# Nanobody replacements against a GRAM domain-containing protein

The target is a GRAM domain-containing protein from Paenibacillus pini.

Target sequence: MQMKTTGEILLTKPANLFRGMEAVGGKLKITGDRVIFNATRLNVQRDSLEIPMSDIQEVERRNTLRIVPNGITIKLRSGKEYRFVIKDRDQVIELIHNKIGK

Starting nanobody, numbered sequentially along the chain: DVQLVESGGGLVHPGGSLRLSCAASGRTSSLGSMGWFRQAPGKDREFVAAISLRSGNTYYADSVQGRFTISRDNDKNSVYLQMNSLKPEDTAVYYCAAVPYALVSDDSSFWFYWGRGTQVTVSS

The two are predicted to dock like this:
Amino acid sequence: MQMKTTGEILLTKPANLFRGMEAVGGKLKITGDRVIFNATRLNVQRDSLEIPMSDIQEVERRNTLRIVPNGITIKLRSGKEYRFVIKDRDQVIELIHNKIGK
Amino acid sequence: DVQLVESGGGLVHPGGSLRLSCAASGRTSSLGSMGWFRQAPGKDREFVAAISLRSGNTYYADSVQGRFTISRDNDKNSVYLQMNSLKPEDTAVYYCAAVPYALVSDDSSFWFYWGRGTQVTVSS
């Protein structure tokens, strides 16, 4: 039986997660083995998203609508993509790349 | 670009009502959400209410839920904040804000366009 280790949070940034054409604000957190997003309490379903680093194929810069800076796309090996707008996106990209070997 | 102009602020007694207006001009067709933030002296700017210009969905801070109503008039590129049952704690400068996508967030740093603000004072 392998105990689940509570990951040390390496970085927390304000972020918006896109759900289609609508974005939901919250916090993006990076641990040694996961990217975690927790939506703000303005949503009825206070949804969270948890992405193991092992599932991530790539993270790329993407400016939404050419006028929305600080966008990233996290591409999973499954083909699924998550789009965020994040404060200080380069810091986030660098940390994720370090954890996935890029 | 986009300009936002607030109006309707003023002095009112506790329990009273005010209606704020925010008119947008410029490249307004690109806007996805508009909303209101407020800032009391010595405090951080805090979220009040927002409306998606595409869906009409509305969102409120807990402190104003049930007392304030945000609405829109897309033909006039305007949003309104009806403020009822006003309390001294509602005293603040109220800022209109907008962003070029539909956004559900209370974090002011993600809102792109801001008005200059309108003072609301609730005084006994």

Every structure and binding outcome here is a computed prediction, with no experimental measurement behind it.

## Y101L and F112H

Would the Y101L, F112H variant bind the target less well than the starting design, which is the current lead?

Yes, it is predicted to bind less well, and it is dropped. In the binder's CDR3, Y101 hydrogen-bonds to target N16 and rests against F18, A23 and V68, while F112 covers target I67 and P69. Leucine lacks the hydroxyl and histidine is more polar than phenylalanine, so either could matter. The variant has no reliable pose to inspect.

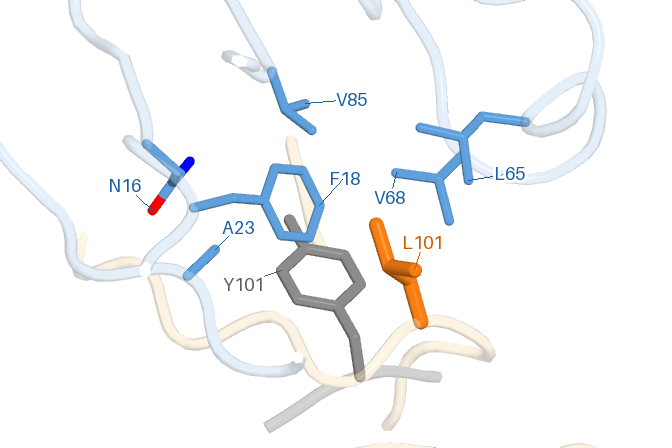
Y101L near target N16, F18, A23 and V68, with the old side chain gray, the new one orange and target residues blue. Each close-up shows one of several predicted models, with close polar atoms joined by dashes; the text counts only contacts that most of the models share.

## R54K and Y101F

What happens to binding when the binder carries R54K and Y101F?

Predicted binding deteriorates sharply, with no trustworthy pose, so the current lead stands. Binder R54, in CDR2, only grazes target M21, and lysine preserves its charge. Y101F keeps the ring but removes the hydroxyl. Losing the hydrogen bond to target N16 is a plausible cause, though this step does not isolate it.

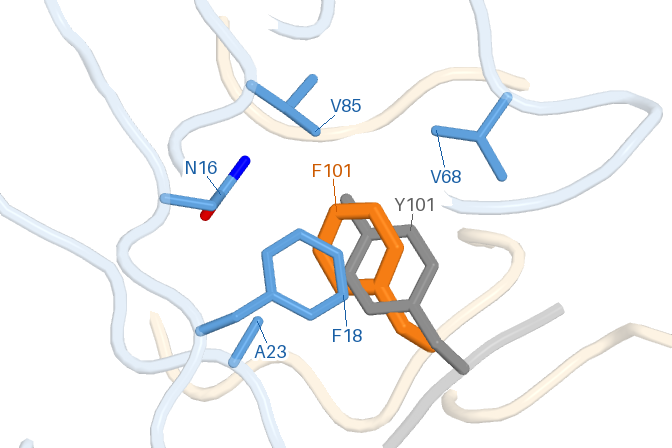
Y101F with target N16, F18, A23, V68 and V85.

## R54Y, A102Y and F110Y

How would you summarise the binding consequence of R54Y, A102Y and F110Y?

Greatly reduced binding is predicted, and none of the replacements is kept. Binder A102 lies against target E22 and makes a backbone hydrogen bond with A23, while F110 sits on target P14, A15, N16, V85 and K87. Tyrosine may crowd either site, and it also removes the charge at binder position 54. Without a dependable pose, these effects cannot be separated.

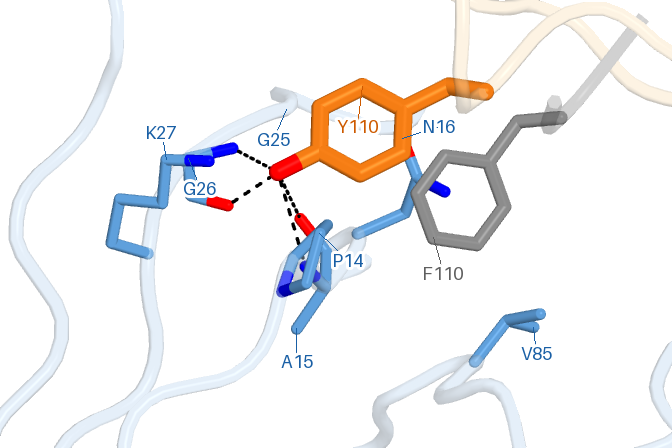
F110Y with target P14, A15, N16 and V85 among the residues drawn.

## S109Y and F110L

Would the S109Y, F110L variant bind less well than the current lead?

No, it is expected to bind about as well, and the current lead stays. Binder Y109 packs against target P14 and K87, where serine made a backbone hydrogen bond to K87. Binder L110 still meets target P14, A15 and N16 but no longer reaches V85 or K87. The new ring may compensate for the smaller neighbour.

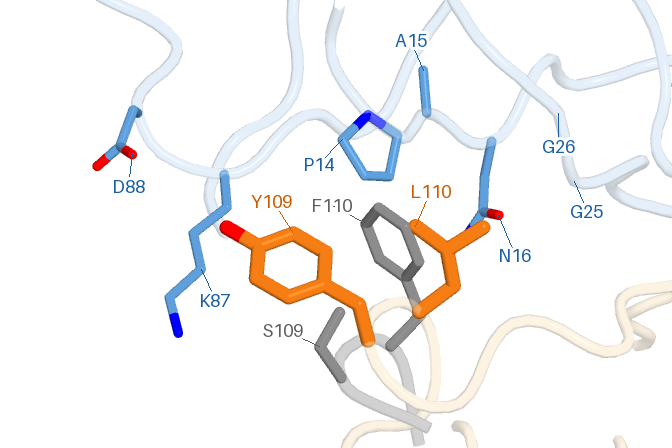
F110L and S109Y with target residues including P14, A15, N16 and K87.

## A102G and F112N

What happens to binding with A102G and F112N?

Binding probably deteriorates, according to the prediction, and the pair is set aside. Glycine removes the methyl group beside target E22 but can still form backbone bonds. Asparagine puts a small polar group where a ring covered target I67 and P69, which seems a poor match. No convincing pose emerges to test that reading.

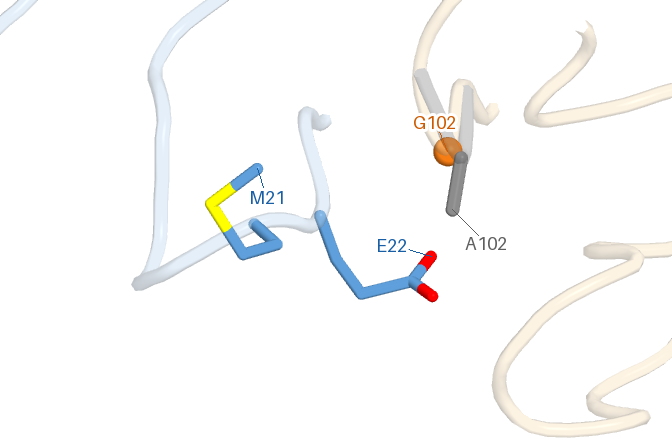
A102G beside target M21 and E22.

## L103V and S109D

In short, what do L103V and S109D mean for binding?

Much weaker binding is predicted, and both are discarded. Binder L103 leans on target N16 and A23, which the shorter, beta-branched valine may fit less well. Aspartate at binder position 109 might seem suited to target K87, but the variant finds no reliable placement, so there is no evidence of that pairing.

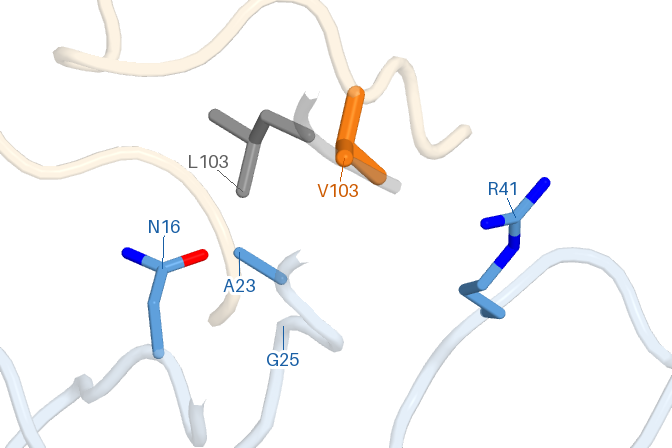
L103V with target N16, A23, G25 and R41.

## D107R, S109K and F110I

Would the D107R, S109K, F110I variant bind less well than the current lead?

Yes, far less well in the prediction, so nothing carries forward. Binder D107 only brushes target P14, but reversing its charge and adding K109 makes this part of CDR3 positive near target K87. Isoleucine also reshapes the broad contact at binder position 110. Repulsion and poorer packing are both possible, but the pose is too uncertain to tell.

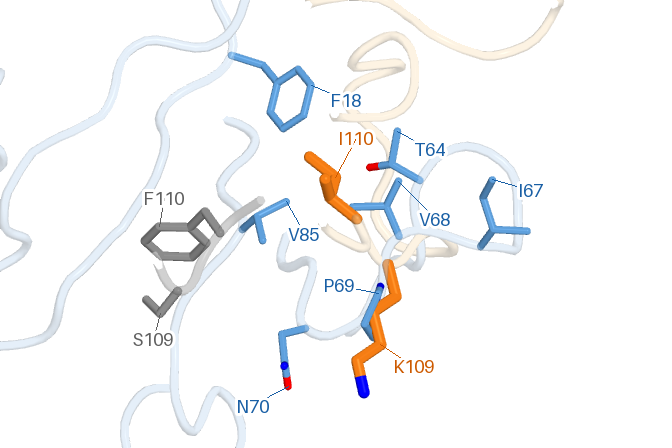
F110I and S109K, with the variant laid onto the earlier design's pose and target residues including F18, I67, P69 and V85.

## N57R and V104L

What happens to binding when the binder carries N57R and V104L?

Predicted binding improves, and this variant becomes the current lead. In CDR2, N57 had no lasting target contact, whereas R57 forms a salt bridge with target E22. Binder S52 and S55 gain hydrogen bonds to the same glutamate. Binder L104 gives up valine's packing on E22 but retains the backbone bonds to target A23 and G25. The new polar network may help, though neither replacement is tested alone.

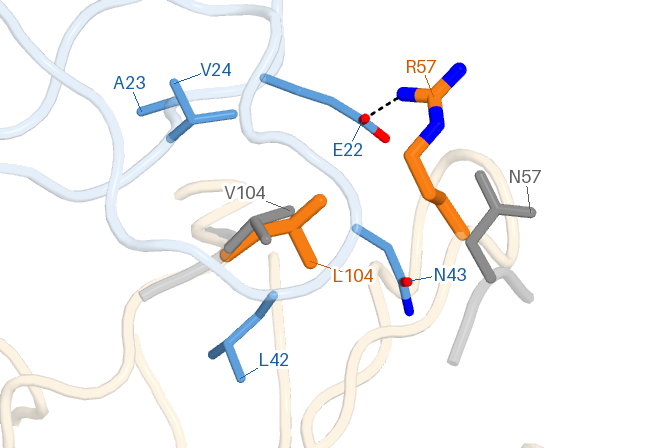
V104L and N57R with target E22, A23, V24, L42 and N43.

## S52L, F110M and F112L

How would you summarise the effect of S52L, F110M and F112L on binding?

Enhanced binding is predicted, and all three enter the current lead. Flexible M110 retains packing on target P14, A15, N16 and V85, and L112 still covers target P69, so neither site seems to require a ring. Binder L52 and S55 make no hydrogen bond to target E22, and S109 loses its bond to target K87. In exchange, binder D106 hydrogen-bonds to target T40 and D107 forms a salt bridge with target K27.

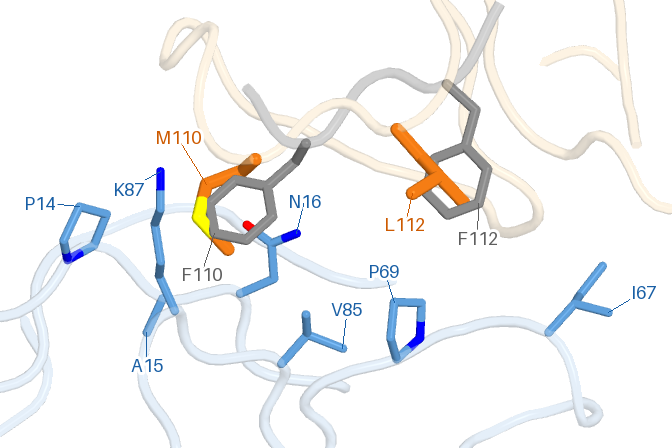
F110M and F112L with target P14, A15, N16, I67, P69, V85 and K87.

## L103I, S109R and L112G

Would the L103I, S109R, L112G variant bind less well than the current lead?

Yes, it is modelled as binding much less well and is not retained. Binder I103 keeps target A23 but loses N16, and G112 has no side chain to cover target P69. Binder R109 packs against target K87, bringing like charges together. The pose shifts, and binder S105 and D107 take over from Y101 in hydrogen bonding to target N16. The lost packing may be what unsettles the loop.

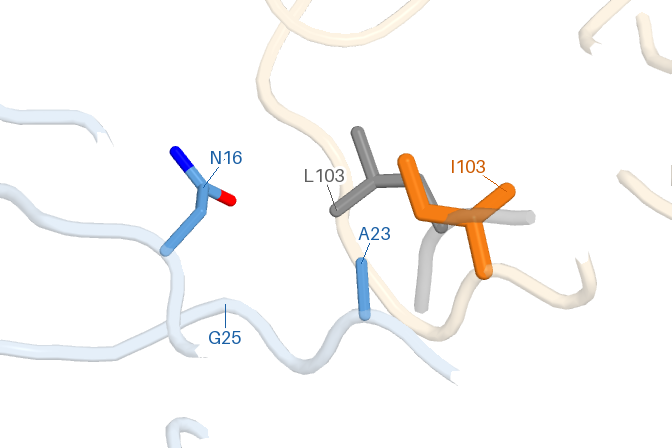
L103I with target N16, A23 and G25.

## A102G and S105N

What happens to binding with A102G and S105N?

Binding is predicted to improve, making this the current lead. Binder S105 only skimmed the target, but the longer N105 hydrogen-bonds to target N16 and packs on G25. Binder G102 loses its packing on target E22 yet keeps the backbone bond to A23. The new amide contact may outweigh the loss of binder R57's salt bridge and D106's hydrogen bond. Since A102G also appeared in a weaker variant, its effect evidently depends on, or is masked by, its partner.

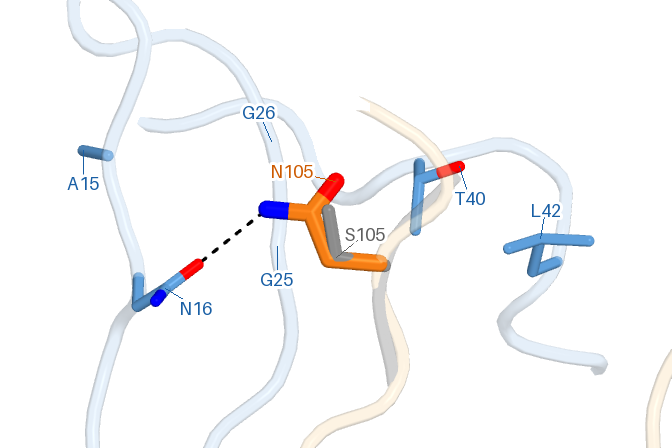
S105N with target A15, N16, G25, G26, T40 and L42.

## Y101K and L104W

What is the binding consequence of Y101K and L104W?

Strongly reduced binding is predicted, and the current lead is unchanged. Binder K101 makes no steady contact, abandoning tyrosine's site on target N16, F18, A23 and V68. Binder W104 still meets target L42 and N43, but its backbone bonds to N16 instead of A23 and G25. The loop appears to slip out of register, and renewed CDR2 contacts with target E22 do not rescue it.

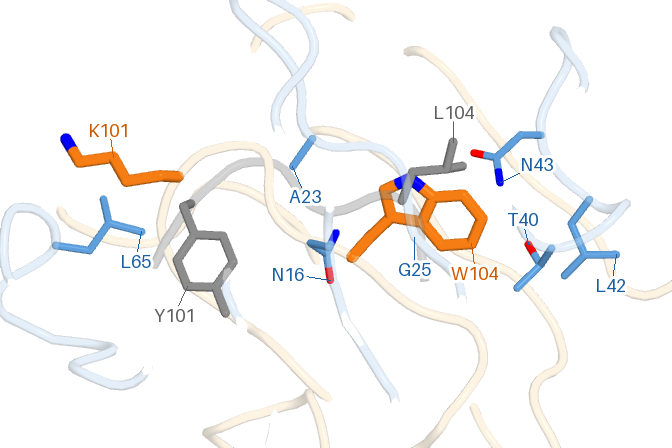
L104W and Y101K, with the old binder laid onto the new pose and target residues including N16, A23, G25, L42 and N43.

## Y101L and D106N

Would the Y101L, D106N variant bind less well than the current lead?

Yes, a large loss is predicted, with no credible pose, and the variant is dropped. D106N removes a charge from a binder residue lying against target L42 while preserving its size. Y101L removes both ring and hydroxyl. Its recurrence in weaker variants makes it the likelier cause.

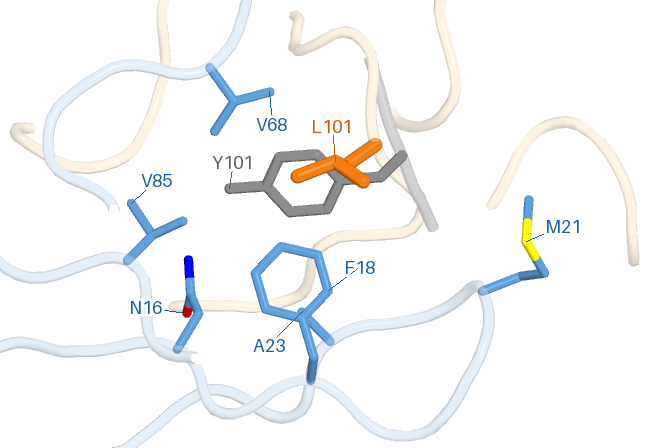
Y101L with target N16, F18, M21, A23, V68 and V85.

## L52F and M110D

What happens to binding when the binder carries L52F and M110D?

Predicted binding falls steeply, so neither is adopted. Binder F52 packs on target E22, which leucine hardly reached. Binder D110 hydrogen-bonds to target N16 but gives up P14, A15, V85 and K87, and binder L112 leaves target P69. A short, charged side chain probably cannot replace methionine's nonpolar coverage.

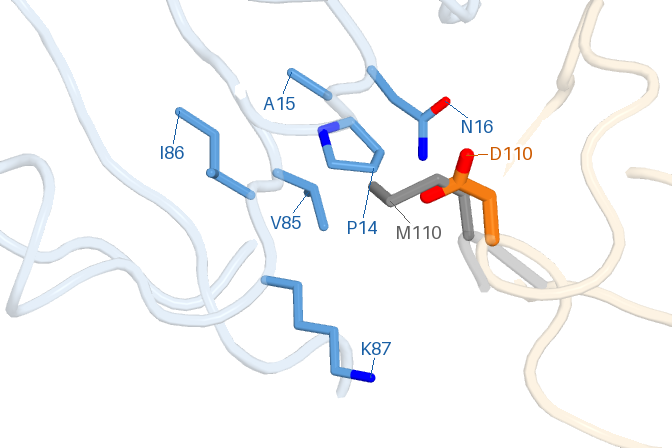
M110D with target P14, A15, N16, V85, I86 and K87.

## R27K, Y101L and D107E

How would you sum up binding for R27K, Y101L and D107E?

It is predicted to be greatly reduced, and the current lead remains. In CDR1, binder R27 sits near the like-charged target R66, while its lysine replacement has no stable contact. Binder E107 preserves the salt bridge to target K27. Binder L101, however, moves to target T64 and L65, and the backbone bonds from binder G102 and L104 to target A23 disappear. This suggests that Y101 helps hold the loop in register.

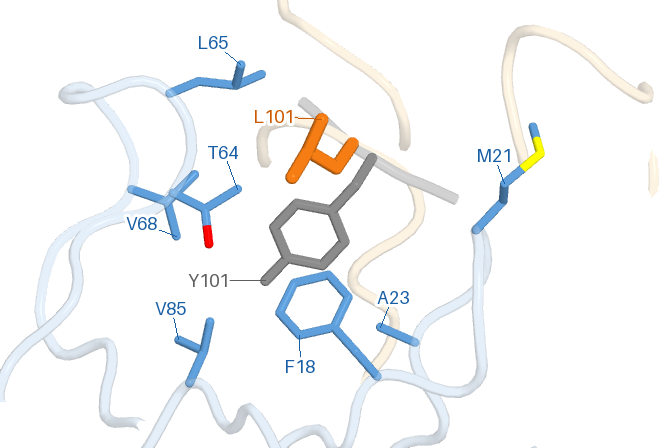
Y101L with target residues including F18, A23, T64, L65 and V68.

## L52Y, Y101W and D107K

Would the L52Y, Y101W, D107K variant bind less well than the current lead?

Yes, far less well by prediction, and it is set aside. Binder K107 turns a salt bridge with target K27 into a potential repulsion. Tryptophan may be too large for Y101's site, and Y52 adds bulk near target E22. With no settled pose, the cause stays open.

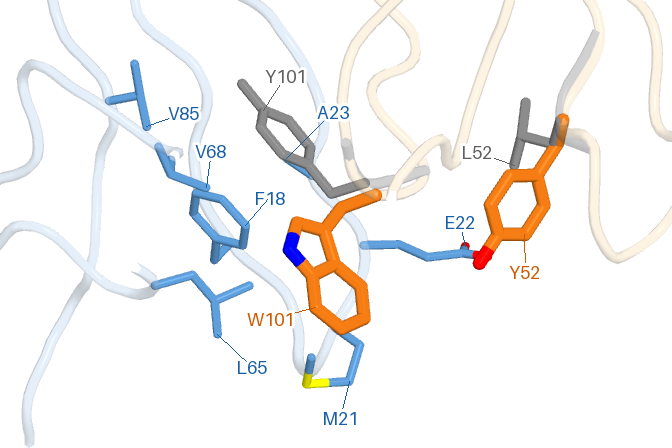
Y101W and L52Y, with the variant laid onto the earlier design's pose and target residues including F18, E22, A23 and V68.

## G102A and L104I

What happens to binding with G102A and L104I?

Predicted binding stays about level, so the current lead is kept. Binder A102 regains packing on target E22, and R57's salt bridge returns. Binder I104 keeps target L42 but loses V24 and N43. The backbone bonds to target A23 and G25 survive, which may explain why these modest changes are tolerated.

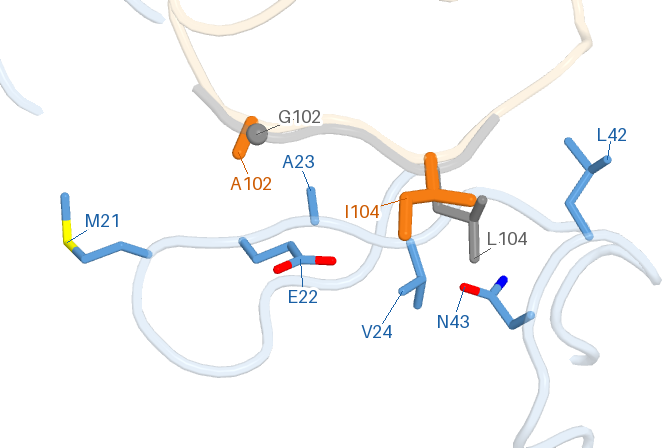
L104I and G102A with target M21, E22, A23, V24, L42 and N43.

## M110F, W111Y and L112N

In brief, what do M110F, W111Y and L112N do to binding?

Much reduced binding is predicted, and none is carried forward. Binder F110 touches the same target residues as methionine, and position 111 has no steady contact in either form. Polar N112 scarcely reaches target P69, and binder D107 loses its salt bridge to target K27, although D106 gains one with target R41. Poorer coverage of P69 may contribute, but the contacts do not fully explain so large a drop.

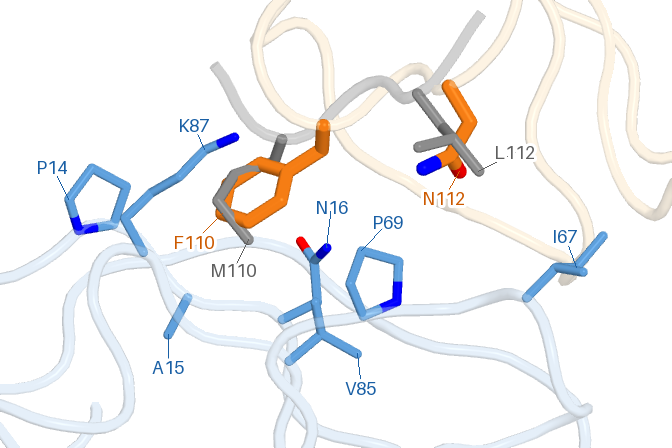
M110F and L112N with target P14, A15, N16, I67, P69, V85 and K87.

## Y101Q and L104F

Would the Y101Q, L104F variant bind less well than the current lead?

Yes, it is expected to bind far less well and is discarded. Binder Q101 keeps target V68 but trades N16, F18 and A23 for T64 and L65. As with tryptophan, the backbone of binder F104 bonds to target N16 instead of A23 and G25. Both large rings at position 104 come with a Y101 replacement, so either change could displace the loop.

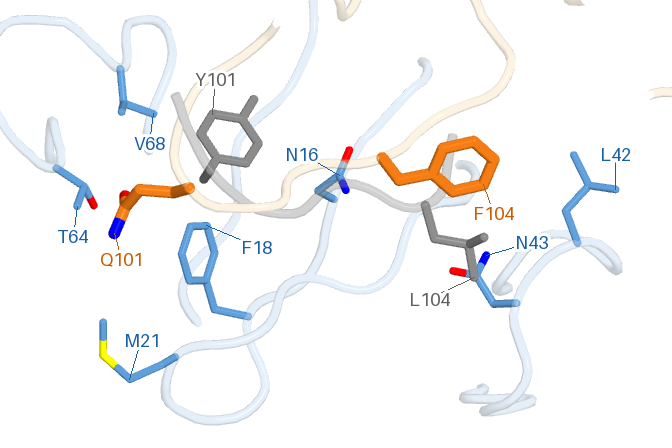
L104F and Y101Q, with the old binder laid onto the new pose and target residues including N16, F18, L42, T64 and V68.

## What this target wants from a binder

The best design overall carries S52L, N57R, A102G, V104L, S105N, F110M and F112L. It is predicted to bind far better than the starting nanobody, with moderate confidence in the modelled interface.

Its sequence is: DVQLVESGGGLVHPGGSLRLSCAASGRTSSLGSMGWFRQAPGKDREFVAAILLRSGRTYYADSVQGRFTISRDNDKNSVYLQMNSLKPEDTAVYYCAAVPYGLLNDDSSMWLYWGRGTQVTVSS

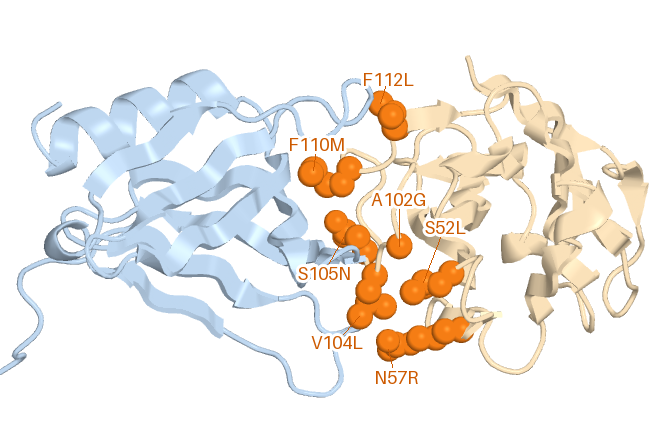
The whole final complex, with the target pale blue, the binder pale orange and side chains that differ from the start as orange spheres.

The predictions favor a CDR3 whose backbone pairs with the target strand at A23 and G25. On the binder, that goes with glycine or alanine at 102, leucine at 103 and a medium aliphatic side chain at 104. They also favor Y101, which combines packing on target F18, A23 and V68 with a hydrogen bond to N16. Every variant replacing it fares worse, although always alongside other changes.

Further along the binder, the predictions favor an amide at 105 for target N16 and an acid at 107 for target K27. Position 110 suits a sizeable hydrophobic residue such as methionine, spanning target P14 to N16 and V85, and 112 suits leucine against target P69. CDR2 contacts with target E22 come and go and appear secondary.

The changes to avoid, inferred from combined replacements, are large rings at binder positions 102 and 104, beta-branching at 103, positive charge at 107, either charge at 109, an acid at 110, and glycine or polar side chains at 112.